# Design review: a nanobody against PTS sugar transporter subunit IIA

The target is PTS sugar transporter subunit IIA from Clostridia.

Target sequence: MAGIQLHTDADLVEVSLEAETSEQVIRELGKRVLAKGYIDEEFIENLLAREKEFPTGLETVYPIAIPHVGGHCHKSFLAVAVLKKPVTFMAMEGTGKELDVRCVFLFGITDPQHQVEVLKKFIFAFREEENLKKIHEATEKNEILNILKTLLDDGLVVDNVVKEAKC

Starting nanobody (both chains numbered sequentially): QVQLVESGGALVQPGGSLRLSCAASGFTVRYEPMRWYRQAPGKEREWVAGMNLDGLLLSYEDSVKGRFTISRDDARNTVYLQMNSLKPEDTAVYYCNVWYGGNYWGQGTQVTVSS

The two are predicted to dock like this:
């Protein structure tokens, strides 16, 4: 990850998101990132436009989607959703192949020259079935955060750690 | 300021080869998803080949697999489509396409495969 750091926290992770469409998934995660001040609203609209024309579905052992777009990103970040039910995303190939996606990794990078390196490491980490299985089976946000920290190591910063409900 | 300029289209005989170029400016081709499309007369534009993830993901439409190869030259900021074993049904205007803050197309280059 050569000095590239994605910021995340419990607010940017969902263990069981209910959505019917890829647009709903992107908007829901995008709203959370917007609330953190890491992007502006144009990022979300550009992301939706890009996903329509240049989809990000990846046909791994467990299909995933990695929505991303350049510009209007003020802090590099990672937002993650495990979906309660599969949602259709289109494969990165231009063939129009539909994928039943359960895990969505939405990210933004402030420096587009580093985006490719982050994407490569991300894809290599999630080519292993076991890594995606652990994320898919997680029941707590902190479980997902711990798995991601292990996989991405110094490429991930978990900000503003929120203690689980002790009230 | 994003511009894509295709070149290299020509008339070739069946079984011939041709290399198309897409010279890009206003962005770096290495870092963006790049695609080739084609449009035959009276038909819809169809996807032919794509390069994503710094060349880690290369993809081809079924009818061109094994015959066409997408590549790039980072120093010239140019994407190529090497077309071998050309057939009459490959006759079309070929376009390159990129996403960079928007969806951009070149003006196209004509490939004609005819005896």

All structures and binding effects described here are computed predictions, not measurements.

## Round 1: Y31W

Under Y31W, the predicted interface becomes much weaker. The binder's Tyr31, in CDR1, rests against the target's helical Gln113 and Val116. With tryptophan there, the complex cannot be placed reliably, suggesting that the larger ring fits this helix poorly.

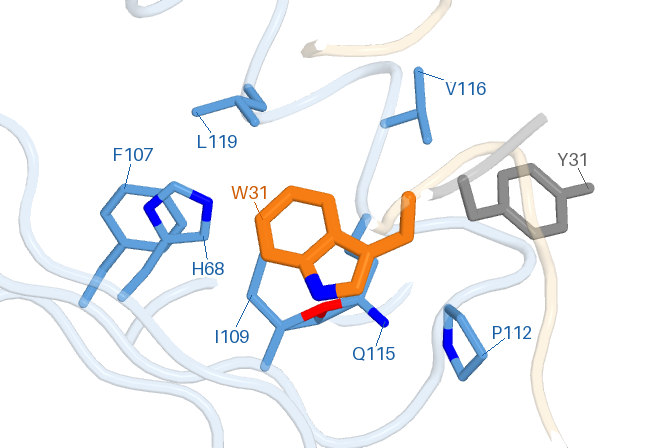
Y31W beside target Pro112, Gln115 and Val116, with the old side chain gray, the new one orange and target residues blue. Dashes in these pictures mark polar contacts in a single prediction; some don't hold up in repeat predictions, and the text doesn't count them.

## Round 2: R35P

For the modelled complex, R35P is a strongly affinity-reducing change. The binder's Arg35, in CDR1, hydrogen-bonds to the backbone of target Glu53 and lies against target Phe54. Proline has neither the reach nor the hydrogen-bond donors to do the same, and no dependable binding geometry emerges.

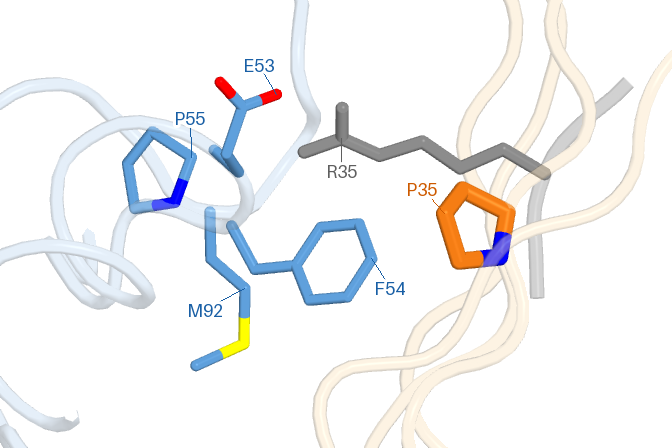
R35P with target Glu53, Phe54, Pro55 and Met92.

## Round 3: R35M

The computed outcome of R35M is a greatly destabilized complex. Methionine is long and flexible, but its side chain cannot donate arginine's hydrogen bond to the target's Glu53 backbone. The pose is again uncertain, so length alone appears insufficient.

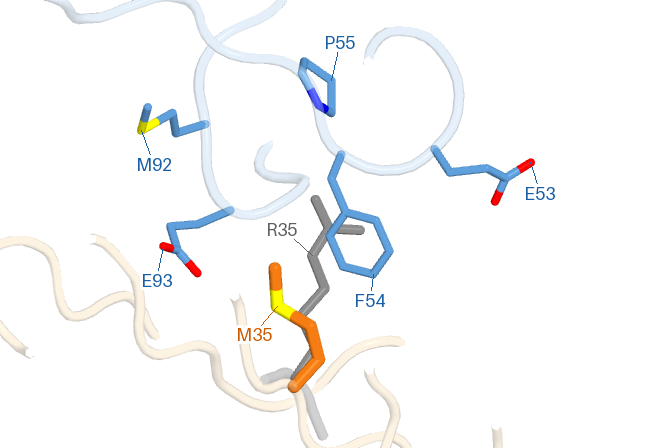
R35M with target Glu53, Phe54, Met92 and Glu93.

## Round 4: R35F

The R35F variant's predicted affinity for the target falls sharply. A ring could in principle stack on target Phe54, yet no trustworthy pose results. Every replacement for the binder's Arg35 removes its charge and its bond to the target backbone, which suggests that the polar tip matters.

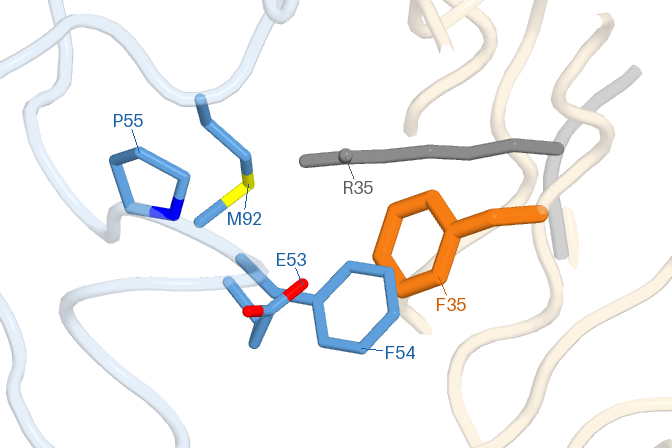
R35F with target Glu53, Phe54, Pro55 and Met92.

## Round 5: P33W

Taken alone, P33W is expected to bind far less tightly than the working design. The binder's Pro33, in CDR1, sits against Phe54 in a target loop. Tryptophan leaves the binding mode unresolved, plausibly because it adds bulk and removes proline's backbone constraint.

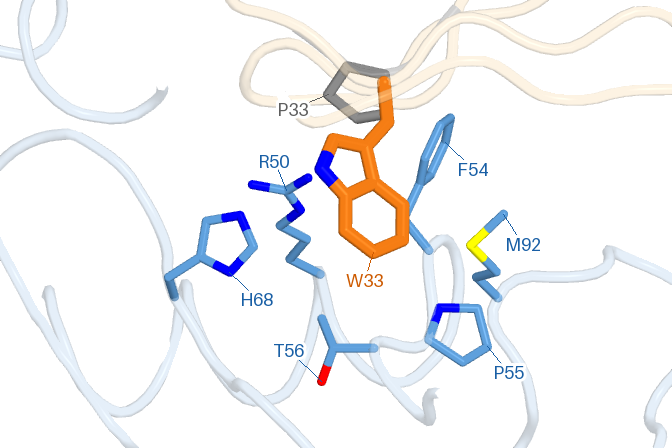
P33W with target Arg50, Phe54, His68 and Met92.

## Round 6: N52G

On this prediction, N52G makes binding much weaker. The binder's Asn52, in CDR2, only grazes target Met92, so that contact hardly explains why the glycine variant has no reliable pose. Glycine may leave the loop too flexible.

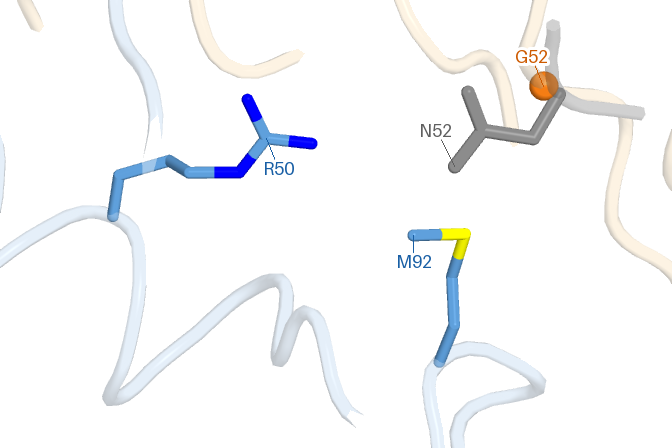
N52G with target Arg50 and Met92.

## Round 7: L57I

Under L57I, the modelled interface becomes stronger. In CDR2, the binder's Leu57 lies against target Met92, whereas isoleucine meets the neighboring Glu93. The binder's Asn52 now settles against Met92, so branching closer to the backbone may seat CDR2 better on this target loop. L57I enters the working design.

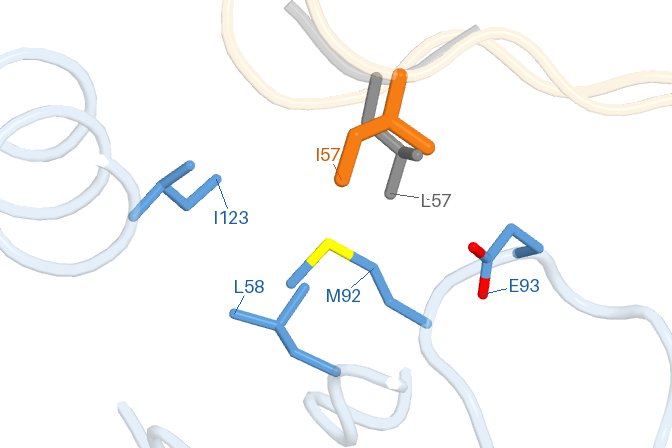
L57I with target Leu58, Met92, Glu93 and Ile123.

## Round 8: S59P

S59P is predicted to be a strongly affinity-reducing change. The binder's Ser59, in CDR2, touches target Glu93 and hydrogen-bonds to its backbone. The proline variant cannot be positioned with confidence. It gives up that bond, but it also restricts the binder's own backbone, and this round cannot separate those effects.

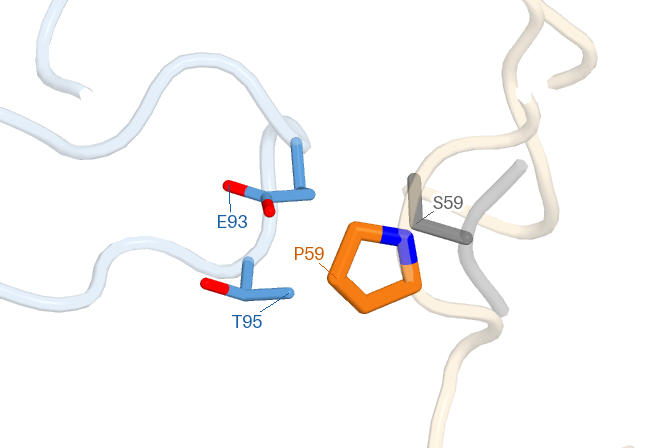
S59P laid onto the earlier design's pose, with target Glu93 and Thr95.

## Round 9: N52V

In the model, N52V destabilizes the complex. Valine keeps asparagine's contact with target Met92, but the binder's framework residue Trp47 loses touch with target Glu93. A branched, nonpolar side chain seems to offer no advantage here and may shift the neighboring surface.

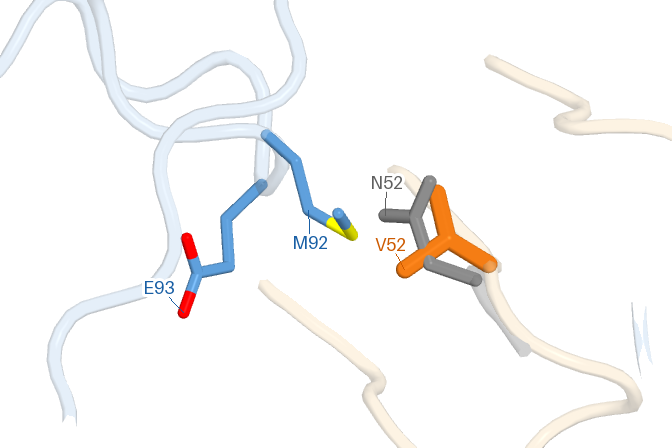
N52V with target Met92 and Glu93.

## Round 10: L56M

The L56M variant's computed affinity decreases. The binder's Leu56, in CDR2, leans on Lys120 in a target helix. Methionine keeps that contact and also reaches target Ile123, so the contacts do not explain the decline. Ordering a more flexible side chain may cost more than the extra reach returns.

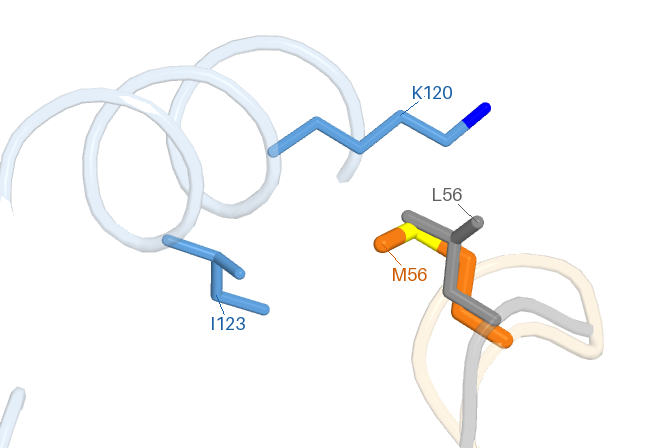
L56M with target Lys120 and Ile123.

## Round 11: N97M

By itself, N97M is expected to bind less tightly than the working design. At this CDR3 position, asparagine and methionine both touch target Phe54, and the differences lie elsewhere.

The binder's Ile57 gains contact with target Met92, its Asn103 fits closer against target Glu53, and its Arg30 moves away from the like-charged target Lys120. However, the binder's Trp47 and Leu53 part from target Gly94 and Ile123, respectively. The longer side chain may shift the whole binder at a net cost.

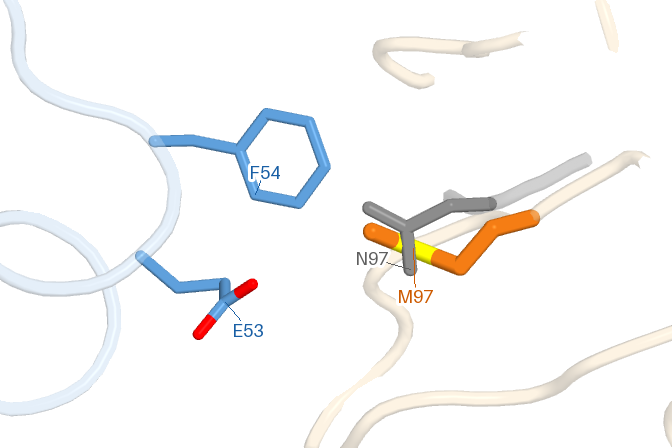
N97M with target Glu53 and Phe54.

## Round 12: S59L

On this prediction, S59L makes binding much stronger. Leucine gives up serine's hydrogen bond to the target's Glu93 backbone but covers both Met92 and Glu93. The binder's Ile57 gains contacts with target Leu58 and Met92, and its Tyr31 reaches target Pro112. Target Lys120 loses both its salt bridge with the binder's Asp54 and its unfavorable proximity to the binder's Arg30.

Nonpolar coverage around target Met92 appears to outweigh the lost polar bonds. Since the serine bond is dispensable, proline's effect in round 8 more likely reflects its shape or backbone constraint. S59L joins L57I in the working design.

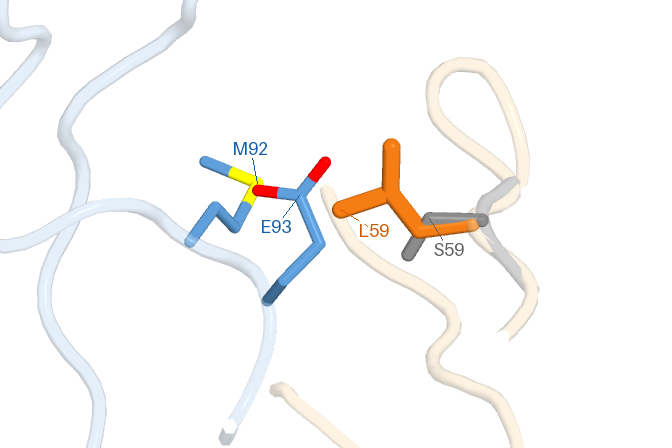
S59L with target Met92 and Glu93, the old binder laid onto the new pose.

## Round 13: N52D

Under N52D, the predicted interface grows stronger. Where the binder's Asn52 rests on target Met92, aspartate forms a salt bridge with target Arg50 and a hydrogen bond to target His68. The side chain barely changes size, so the gain probably comes from placing a negative charge near these partners. N52D is carried forward alongside L57I and S59L.

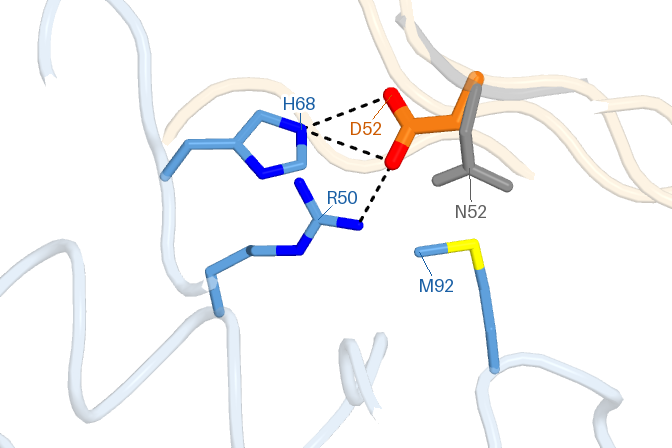
N52D with target Arg50, His68 and Met92.

## Round 14: L53Q

For the computed complex, L53Q is a strongly affinity-reducing change. The binder's Leu53, in CDR2, now nestles against target His68, Ile123 and the strand residue Phe107. Glutamine yields no credible pose, probably because this largely nonpolar patch cannot repay the cost of stripping water from an amide.

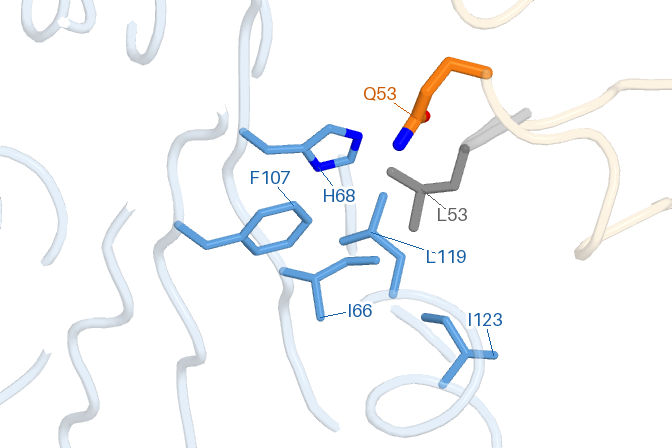
L53Q laid onto the earlier design's pose, with target Ile66, His68, Phe107 and Ile123.

## Round 15: W99S

The predicted outcome of W99S is a greatly destabilized complex. The binder's Trp99, in CDR3, spreads across target Ala49, Arg50, Glu53 and Phe54, where a helix runs into a loop. Serine only brushes Arg50, Glu53 and Phe54, so the loss of the ring's broad surface is the likely cause.

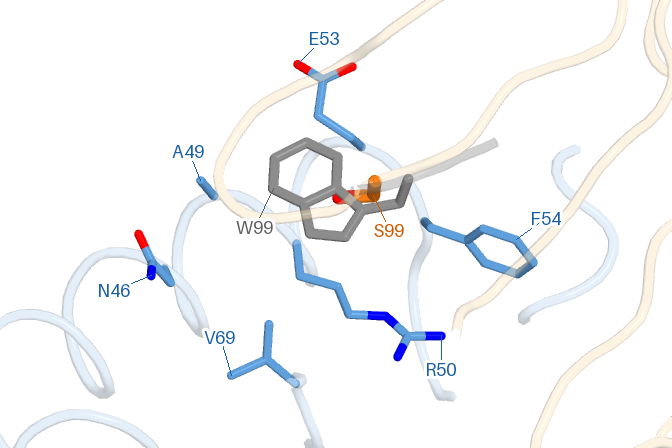
W99S with target Ala49, Arg50, Glu53 and Phe54.

## Round 16: P33H

The P33H variant's modelled affinity decreases. The binder's Pro33 now lies against target Arg50 and Phe54. Histidine keeps the Phe54 contact, hydrogen-bonds to Arg50 and reaches target Met92, while the binder's Leu56 gains target Ile123.

However, the binder's Arg35 loses a hydrogen bond that it makes to the target's Met92 backbone in the working design. Together with P33W, this suggests that larger rings here disturb a close fit.

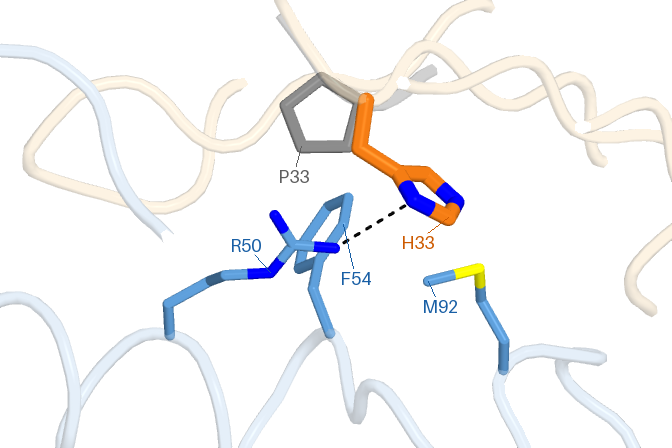
P33H with target Arg50, Phe54 and Met92.

## Round 17: D52M

Taken alone, D52M is expected to bind far less tightly than the working design. Methionine cannot reproduce the binder's Asp52 salt bridge to target Arg50 or its hydrogen bond to target His68, and the pose becomes unreliable. With the glycine and valine results, this points to a need for a short, polar side chain.

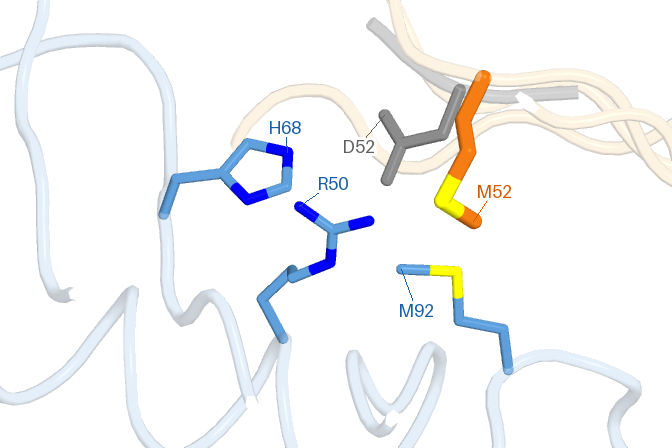
D52M with target Arg50, His68 and Met92.

## The resulting design

The best design overall is N52D+L57I+S59L, with every replacement in CDR2. It is predicted to bind far better than the starting nanobody, and its interface is modelled with confidence.

Final sequence: QVQLVESGGALVQPGGSLRLSCAASGFTVRYEPMRWYRQAPGKEREWVAGMDLDGLILLYEDSVKGRFTISRDDARNTVYLQMNSLKPEDTAVYYCNVWYGGNYWGQGTQVTVSS

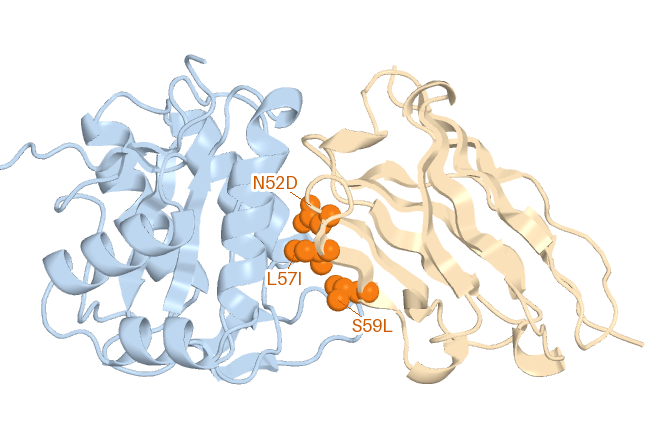
The whole final complex, with the target pale blue, the binder pale orange and the side chains that differ from the start as orange spheres.

## What this target wants from a binder

Around target Phe54, the predictions favor a compact proline at binder position 33, an arginine at 35 that bonds to the target backbone, and a broad tryptophan at 99. They also prefer the binder's Asn97 and Leu56 to methionine, and its Tyr31 to tryptophan.

In the binder's CDR2, they favor a short acid at 52 facing target Arg50 and His68, and leucine at 53 against target Phe107 and Ile123. Branched nonpolar side chains, isoleucine at 57 and leucine at 59, suit the target's Met92 and Glu93. The salt bridge to target Lys120 appears expendable.

The predictions argue against larger rings at binder positions 31 and 33, nonpolar residues at 35 and 52, glycine at 52, a polar amide at 53, proline at 59 and a small side chain at 99. An added contact is no guarantee of better predicted binding, so each replacement is best judged by its effect on the whole interface.